Student: The target is the Peptidase M15A C-terminal domain-containing protein from Porphyromonas, with this sequence: MTGTIYVVRKVSTSSITPYYYKEMERVSPEEGLKLMSYKGRYNTAFNDLNEEQLIVAQRLGIEPMQSREDLDSRRSDLVEVKDTQNYSLATLSHSVPFLVPKAKNLLDEIGARFSEKLYLYGQKPYRLQITSITRTIADVKSLAKNNVNSTPNSTHLYGTTIDISWATFVDPPSGYTAINGEKDLSPEQLKGVLAQVLDELRQADRCFVKHERKQPCFHITVR

The starting minibinder has 63 residues: SKAELRRALREVYAETMAQARALLEAAKGIPDKRERVRFEFRVQQFMNAFSFNFDRAMEELSR

Structure prediction before any mutation:
Amino acid sequence: MTGTIYVVRKVSTSSITPYYYKEMERVSPEEGLKLMSYKGRYNTAFNDLNEEQLIVAQRLGIEPMQSREDLDSRRSDLVEVKDTQNYSLATLSHSVPFLVPKAKNLLDEIGARFSEKLYLYGQKPYRLQITSITRTIADVKSLAKNNVNSTPNSTHLYGTTIDISWATFVDPPSGYTAINGEKDLSPEQLKGVLAQVLDELRQADRCFVKHERKQPCFHITVR
Amino acid sequence: SKAELRRALREVYAETMAQARALLEAAKGIPDKRERVRFEFRVQQFMNAFSFNFDRAMEELSR
């Protein structure tokens, strides 16, 4: 189970039957491979505009921090993000691992749903890699100096936004229970499963999602 | 000592995982398919979380 009953998280109130009950049949690894692809086009399906994300980020998020010195005074409004059995943090050179509670809950739900889909597809419990979280104004200024296309107002400023890699995934916990016939999966296969999760949550108005290619990540802002 | 704690933790890990696998075996007796798969998934998620936390604790005891 993803740790959360899907019924309470659905946007649509017209369907009482949780859809995950219909998908709670575990298939063989071979059949699961056929189910892992994402049928949509990434750039079209995940194209929520920065302006729309920014409006929600400013409404739901914290007042931006000037620098990392402000973190101690703002910690009561934020939840620390740490590695879990469902995701691991990359080196965060330009962000801090803190989110507003609603965004942390969304991250945990993304991780749990990704793990559930892999389980149902008969696959190893690969973990997601988080590549960026909350930025201070100083972080944004530092990035602008190193990039040709600076953005003075980033959605990452507000504690509402997460970048999850679609090109790099983390190996399962060392003690997971192996499955007969399990396979090593490519990043493209795992990206497909992640996209299934994000598309479901996006269509349920739980988040905005932008598929990014220069930094190969999904840019996700909680709603 | 940390060495003694690491040994004790390995023993707890082995015993806990054996009990979790026994729960998976017992779950085969749940007659409703949806309830069975849901329970099995919850046990697997517990095992993954416990394995992850075991690894972290072993790393801390190795410093």
């Amino acid at each position: 189970m993803t740790g959360t009953i899907y019924v309470v998280r659905k946007v649509s109130t017209s369907s009482i039957t949780p859809y995950y009950y219909k998908e709670m049949e575990r298939v063989s690894p071979e059949e699961g491979l056929k189910l892992m692809s994402y049928k949509g086009r990434y750039n079209t399906a995940f194209n929520d505009l920065n302006e729309e994300q920014l409006i929600v980020a400013q409404r739901l998020g914290i007042e931006p921090m000037q620098s990392r010195e402000d973190l101690d005074s703002r910690r009561s409004d934020l939840v620390e993000v740490k590695d879990t059995q469902n995701y691991s943090l990359a080196t965060l050179s330009h962000s801090v691992p803190f989110l507003v509670p609603k965004a942390k809950n969304l991250l945990d739900e993304i991780g749990a749903r990704f793990s559930e889909k892999l389980y149902l597809y008969g696959q190893k419990p690969y973990r997601l890699q988080i590549t960026s979280i909350t930025r201070t104004i100083a972080d944004v200024k530092s990035l602008a100096k190193n990039n040709v296309n600076s953005t003075p107002n980033s959605t990452h400023l507000y504690g509402t936004t997460i970048d999850i890699s679609w090109a790099t995934f983390v190996d399962p916990p060392s003690g997971y229970t192996a499955i007969n016939g399990e396979k090593d999966l490519s990043p493209e296969q795992l990206k497909g499963v992640l996209a299934q999760v994000l598309d479901e949550l996006r269509q349920a108005d739980r988040c905005f999602v932008k598929h990014e290619r220069k930094q190969p990540c999904f840019h996700i802002t909680v709603r | 000592s940390k060495a003694e704690l690491r040994r004790a933790l390995r023993e707890v890990y082995a015993e806990t995982m054996a009990q979790a696998r026994a729960l998976l075996e017992a779950a085969k007796g749940i007659p409703d398919k949806r309830e069975r798969v849901r329970f099995e998934f919850r046990v697997q998620q517990f095992m993954n979380a416990f394995s992850f936390n075991f690894d972290r604790a072993m790393e801390e005891l190795s410093r």

Where do they meet?

Tutor: The binder's second helix lies across a target helix bearing Ser115, Glu116 and Tyr119, and the loops around it. Binder Lys33 forms a salt bridge with target Glu25, and binder Phe41 rests on the target helix. Further along, the binder meets the target's Asp83–Gln85 and Ser174–Gly175 loop segments. All the structures and binding effects we discuss are computational predictions, not measurements.

Student: Binder Tyr13 grazes target Gly175, and binder Gln44 rests on target Tyr119. What is the expected effect of Y13F with Q44E?

Tutor: They are expected to diminish binding, and the mutant has no reliable pose. It loses a hydroxyl and gains a negative charge beside an aromatic ring, and either could be responsible. The starting design remains our reference.

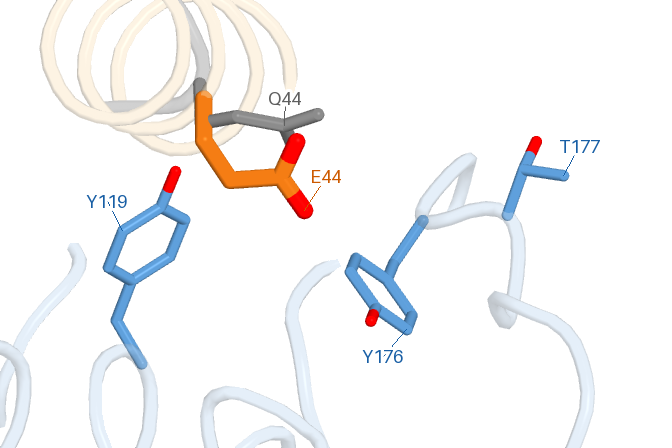
Q44E near target Tyr119, Tyr176 and Thr177, with the old side chain gray, the new one orange and the target's residues blue. Here and below, any dashes link polar atoms that lie close in one sampled model; the text counts only contacts that most of the models share.

Student: Binder Ser51 lies against target Gly175 and hydrogen-bonds to its backbone. Is S51L, paired with Q44S, affinity-enhancing or affinity-reducing?

Tutor: It is expected to be reducing, with no dependable pose. Leucine may crowd the loop, while serine at 44 may be too short to cover target Tyr119.

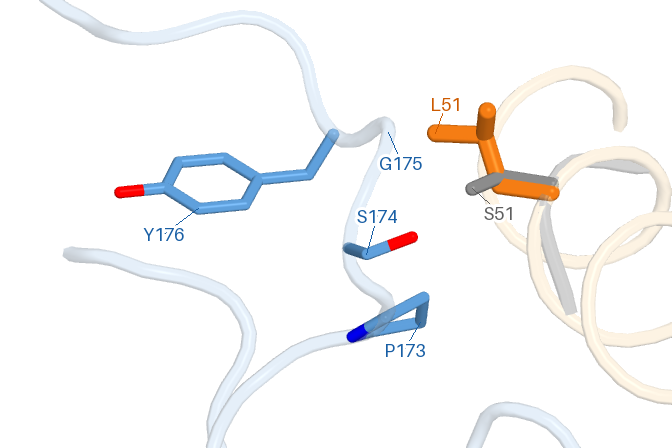
S51L, overlaid on the earlier pose, beside target Pro173, Ser174, Gly175 and Tyr176.

Student: Binder Gln45 hydrogen-bonds to target Ser115. Is Q45Y together with Y13P deleterious?

Tutor: Yes, severely so in the prediction, and the binder's placement is uncertain. Proline tends to disrupt a helix, and tyrosine may be too bulky at 45, but the effects can't be separated.

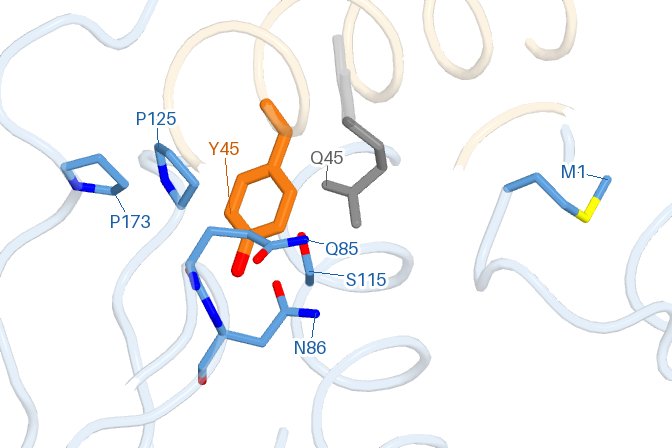
Q45Y, overlaid on the earlier pose, near target Gln85, Asn86 and Ser115.

Student: Binder Met47 brushes target Thr177, and binder Asn48 sits against target Gln85. Tell me if M47D with N48I compromises binding.

Tutor: Yes, predicted binding is badly compromised, and no trustworthy pose emerges. Aspartate and the β-branched isoleucine both suit a helix less well than methionine or leucine would, which may contribute.

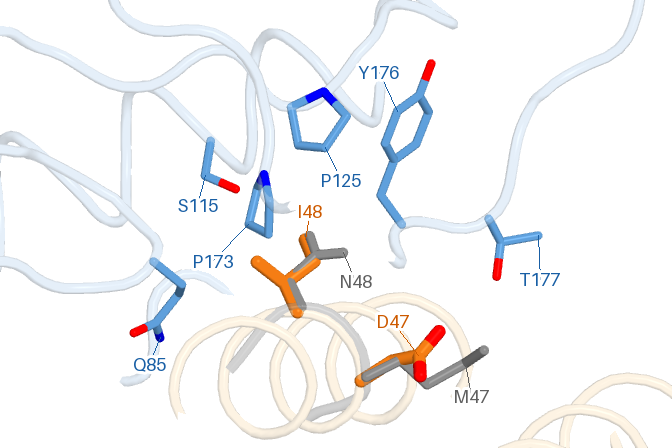
M47D and N48I, overlaid on the earlier pose, near target Gln85, Pro125, Tyr176 and Thr177.

Student: Binder Glu40 only just reaches target Tyr119. What does E40I do when S51T also changes the serine against target Gly175?

Tutor: The pair weakens predicted binding and leaves the pose unresolved. Threonine keeps a hydroxyl but adds a methyl where space may be short. Isoleucine at 40 could equally be the cause.

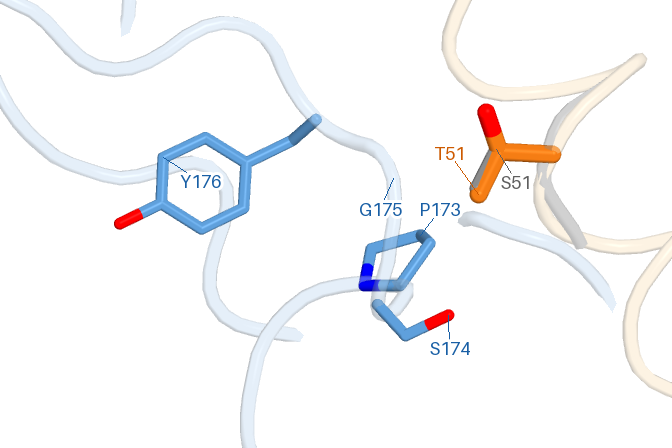
S51T, overlaid on the earlier pose, beside target Pro173, Ser174 and Gly175.

Student: Binder Phe54 has no consistent contact with the target. With F54Y and S51A, is binding tightened or loosened?

Tutor: Tightened, by the look of the prediction, so this becomes the reference. Ala51 gives up the hydrogen bond but still lies against target Gly175, and Tyr54 makes no lasting contact. Binder Tyr13 and Asp55 gain hydrogen bonds to the backbone of target Gly175 and Ser174, respectively. A small, helix-friendly alanine may let that loop settle closer, though Tyr54 could help indirectly.

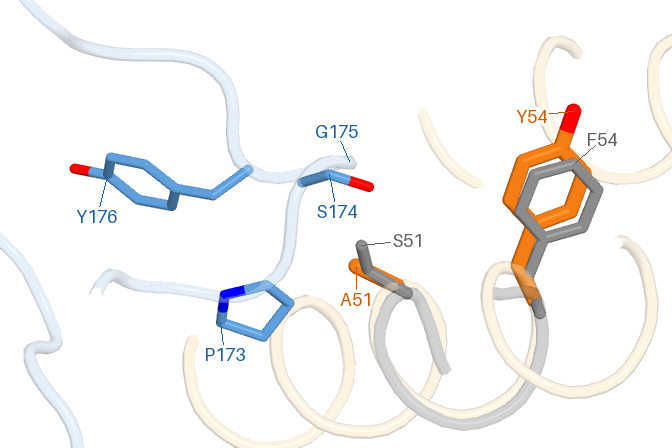
S51A and F54Y, with target Pro173, Ser174, Gly175 and Tyr176.

Student: Binder Phe52 covers target Asp83, Thr84, Gln85 and Pro173. What effect should I expect from F52Y?

Tutor: Expect diminished binding. Tyr52 keeps only Asp83 of those partners, although binder Gln45 gains hydrogen bonds to target Gln85 and Asn86. The added hydroxyl probably fits poorly and displaces the ring.

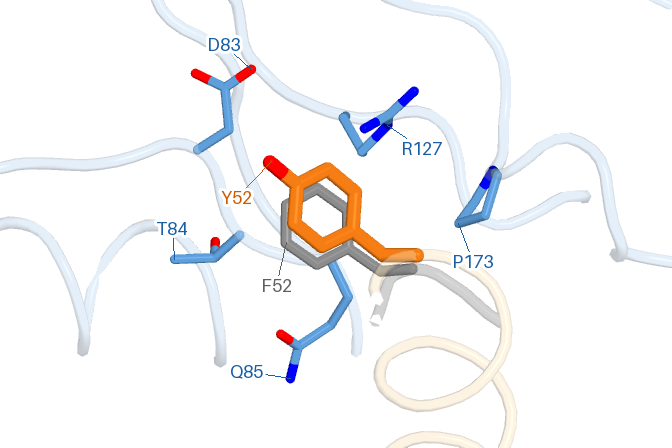
F52Y beside target Asp83, Thr84, Gln85 and Pro173.

Student: Binder Asn48 now touches target Gln85 and Pro125. Would N48L enhance or reduce affinity?

Tutor: It is expected to enhance it greatly, and the mutant is the new reference. Leu48 keeps both partners and adds target Tyr176. Elsewhere, binder Glu40 hydrogen-bonds to target Tyr119, Val37 reaches target Leu120, and Tyr13 settles against target Gly175. Proline and tyrosine rings offer a nonpolar surface, which leucine can presumably cover without the cost of burying an amide.

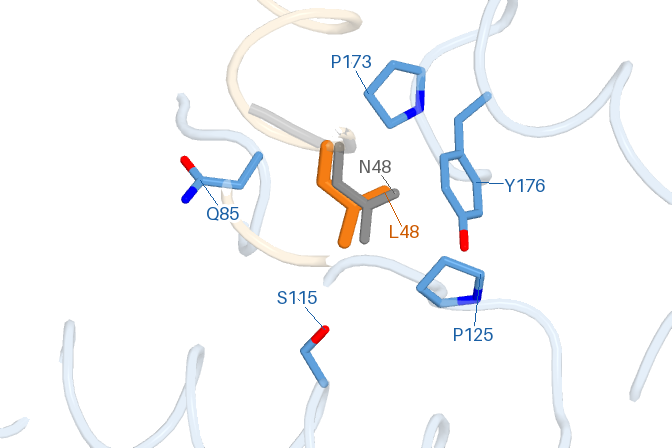
N48L among target Gln85, Pro125, Pro173 and Tyr176.

Student: E40M replaces that partner of target Tyr119, and F52R replaces the ring over target Asp83–Gln85 and Pro173. Is the combination deleterious?

Tutor: Yes, it is predicted to be highly deleterious, with no credible pose. Methionine can't reproduce the glutamate's hydrogen bond, and arginine brings charge to a spot that may prefer nonpolar packing, despite the nearby Asp83.

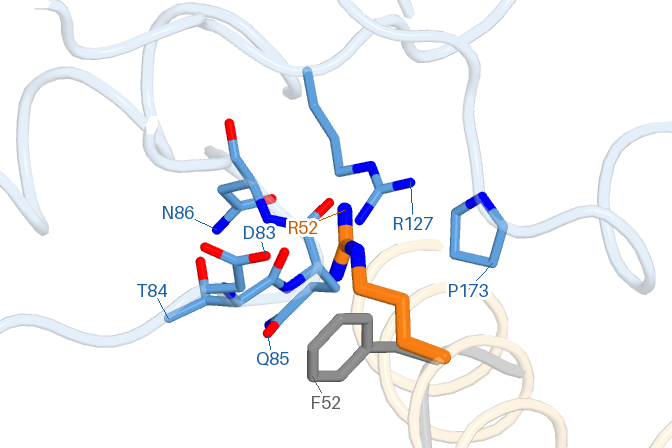
F52R, overlaid on the earlier pose, near target Asp83, Thr84, Arg127 and Pro173.

Student: Binder Arg21 skims target Ile179, while Leu48 sits among target Gln85, Pro125 and Tyr176. Does R21M with L48H compromise binding?

Tutor: Yes, computed binding suffers greatly. Yet Met21 rests on Ile179, and His48 keeps leucine's partners, adds target Pro173 and hydrogen-bonds to the Gln85 backbone. Further away, binder Val37 loses target Leu120 and Glu40 loses target Tyr119. A polar ring at 48 may seat the helix less well, though Met21 may share the blame.

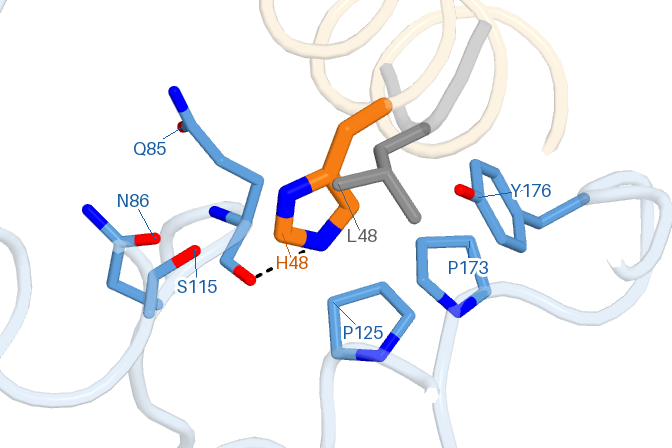
L48H among target Gln85, Pro125, Pro173 and Tyr176.

Student: Binder Val37 touches target Glu25 and Leu120, and Ala51 now touches target Tyr176. What do V37K and A51L do to binding?

Tutor: They weaken it sharply in the model, and the pose shifts. Lys37 keeps Glu25 but loses Leu120. Leu51 contacts target Pro173, Gly175 and Tyr176, while binder Tyr13 no longer rests on Gly175. The leucine may wedge the helix away, or lysine may be a poor neighbor for Leu120.

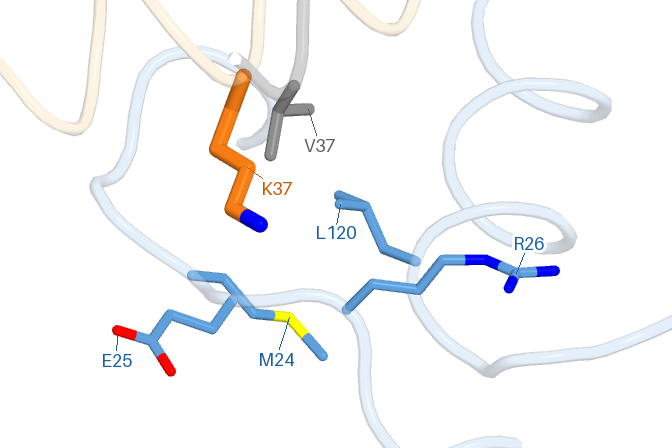
V37K near target Met24, Glu25, Arg26 and Leu120.

Student: Binder Glu40 both leans on and hydrogen-bonds to target Tyr119. With E40R alone, is binding tightened or loosened?

Tutor: Much loosened, according to the prediction. Arg40 hardly reaches Tyr119, and binder Val37 loses target Leu120. The salt bridge to target Glu25 passes from binder Lys33 to Arg36. Arginine can't accept the tyrosine's hydrogen bond as glutamate can, which probably matters here.

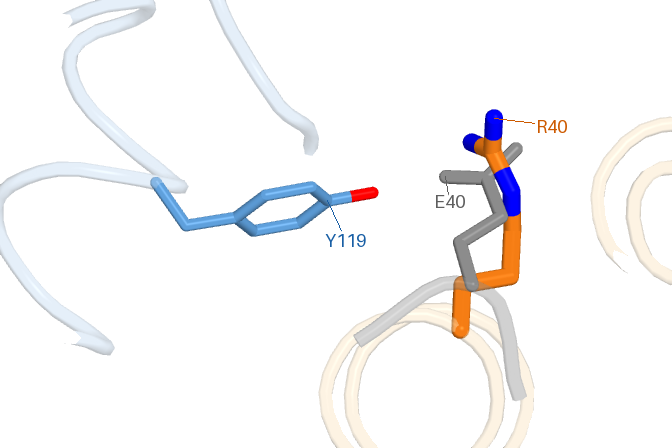
E40R beside target Tyr119.

Student: Binder Phe41 lies on target Ser115, Glu116 and Tyr119. What is the expected effect of E40R together with F41I?

Tutor: Essentially none is expected, and the reference stays. Ile41 contacts Glu116, Tyr119 and target Leu120, while Arg40 now forms a salt bridge with target Glu25. Since E40R alone is so costly, F41I compensates in this setting, perhaps by letting the helix shift enough for arginine to find a partner. That doesn't show that F41I would help alone.

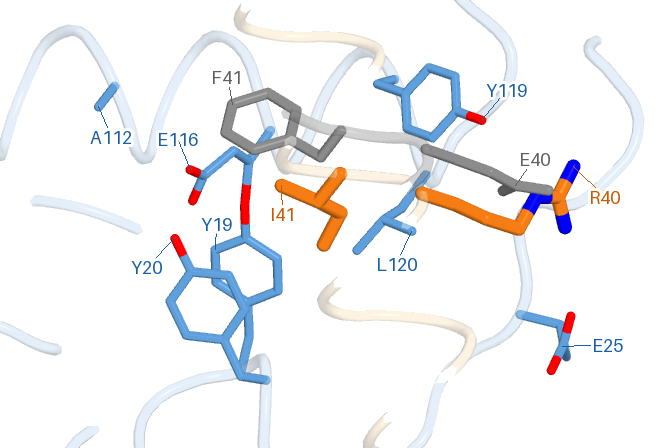
E40R and F41I near target Glu25, Glu116, Tyr119 and Leu120.

Student: Back to binder Arg21, at the edge of target Ile179, and Leu48, on target Gln85, Pro125 and Tyr176. Is R21L with L48I enhancing or reducing?

Tutor: It is expected to reduce affinity substantially. Leu21 still only grazes Ile179, and Ile48 keeps leucine's partners and adds target Pro173. However, binder Lys33 loses its salt bridge, Val37 leaves target Leu120, and Glu40 no longer leans on target Tyr119. Branching next to the backbone may alter how the helix sits, but isoleucine at 48 never appears without a second replacement.

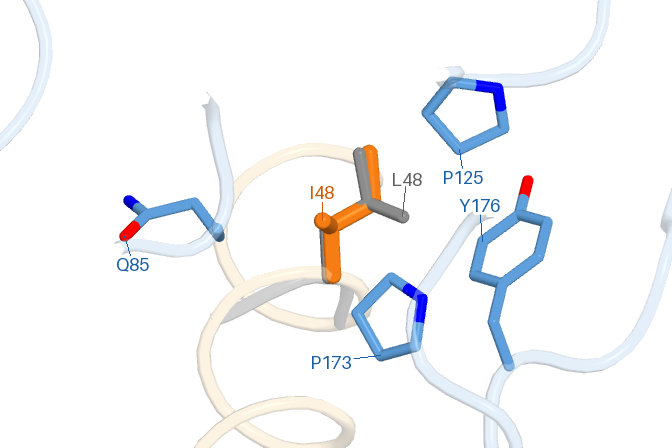
L48I, with the old binder overlaid on the new pose, among target Gln85, Pro125, Pro173 and Tyr176.

Student: F41W changes the ring on target Ser115, Glu116 and Tyr119, and L48E changes that same leucine. Are they deleterious?

Tutor: Yes, strongly so in the prediction, and the binder can't be placed with confidence. Tryptophan may be too large for its spot, and glutamate would put a charge against a largely nonpolar patch.

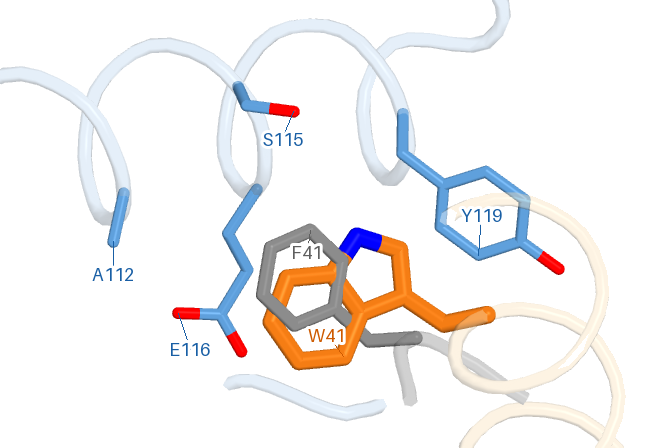
F41W near target Ala112, Ser115, Glu116 and Tyr119.

Student: Binder Asp55 hydrogen-bonds to target Ser174 and its backbone, and Phe52 still spans target Asp83–Gln85 and Pro173. Tell me if F52V with D55E compromises binding.

Tutor: It doesn't; it is predicted to strengthen it, making this the reference. Val52 keeps Asp83, Thr84 and Pro173, and Glu55 bonds to Ser174, though not to its backbone. Binder Arg56 gains a hydrogen bond to the Asp83 backbone and Leu48 reaches Pro173, while Tyr13, Val37 and Glu40 lose some packing. The smaller valine may let this end of the helix draw closer, but neither replacement can take sole credit.

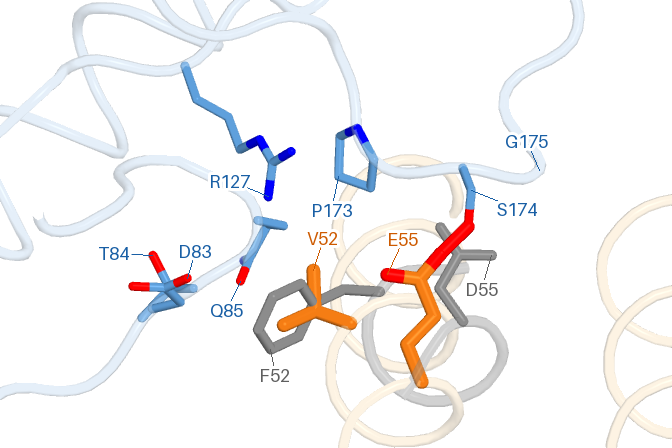
F52V and D55E near target Asp83, Thr84, Pro173 and Ser174.

Student: Binder Gln45 hydrogen-bonds to target Gln85 and Asn86, and Glu55 to target Ser174. What does Q45R with E55T do?

Tutor: It weakens predicted binding, and the binder adopts a different pose. Arg45 touches target Tyr21 and forms a salt bridge with target Glu116, while Thr55 meets target Pro101 and hydrogen-bonds to Asn105. The original polar contacts probably help hold the helix in register.

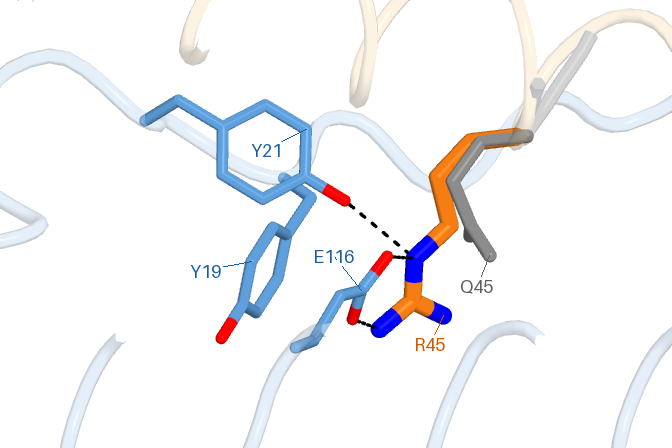
Q45R, with the old binder overlaid on the new pose, near target Tyr19, Tyr21 and Glu116.

Student: Binder Phe41 still lies on target Ser115, Glu116 and Tyr119, and Ala51 just brushes target Pro173 and Ser174. With F41V and A51L, is binding tightened or loosened?

Tutor: Greatly loosened, by the look of the model, and the pose changes. Val41 retains only Glu116, while Leu51 meets Pro173 and target Tyr176. Valine may be too small to cover the target helix. Every mutant with Leu51 also fares poorly, although each carries another replacement.

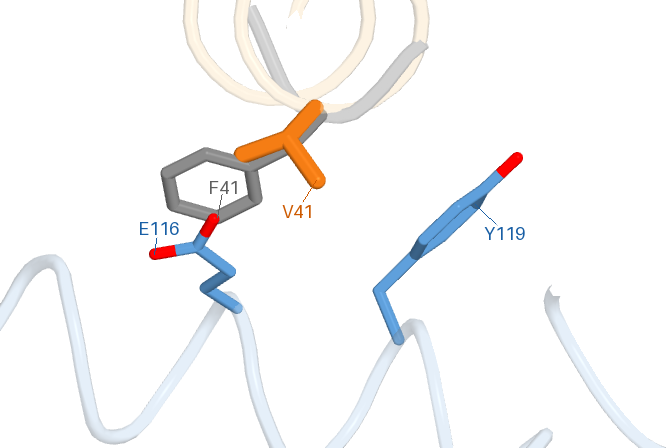
F41V, with the old binder overlaid on the new pose, beside target Glu116 and Tyr119.

Student: Which design is best overall?

Tutor: The one carrying N48L, S51A, F52V, F54Y and D55E. It is predicted to bind far better than the starting design, with a confidently modelled interface. Its sequence is: SKAELRRALREVYAETMAQARALLEAAKGIPDKRERVRFEFRVQQFMLAFAVNYERAMEELSR

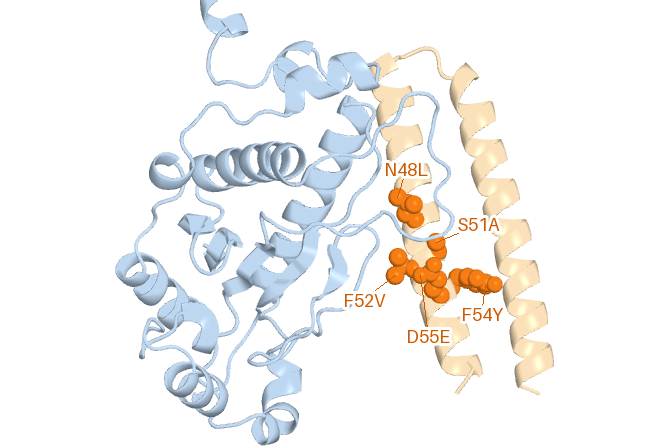
The final complex, with the target pale blue, the binder pale orange and the side chains that differ from the start as orange spheres.

Student: So what does this target want from a binder?

Tutor: The predictions favor a helix with nonpolar side chains of the right size, flanked by polar contacts. The clearest case is binder Leu48, against target Gln85, Pro125, Pro173 and Tyr176. Binder Phe41 and Gln44 cover target Tyr119, and Glu40 hydrogen-bonds to it. Near the loops, they favor a small residue at binder position 51 and a nonpolar one at 52, where valine does well alongside Glu55.

The best design's other polar contacts join binder Lys33 to target Glu25, Gln45 to target Gln85 and Asn86, Glu55 to target Ser174, and Arg56 to the target's Asp83 backbone.

The predictions argue directly against tyrosine at 52 and against arginine alone at 40. Less firmly, because the evidence comes from paired replacements, they disfavor bulk at 45 or 51, tryptophan or valine at 41, arginine at 52, and polar, charged or β-branched residues at 48. Extra contacts at a single position count for little if the rest of the helix loses its seat.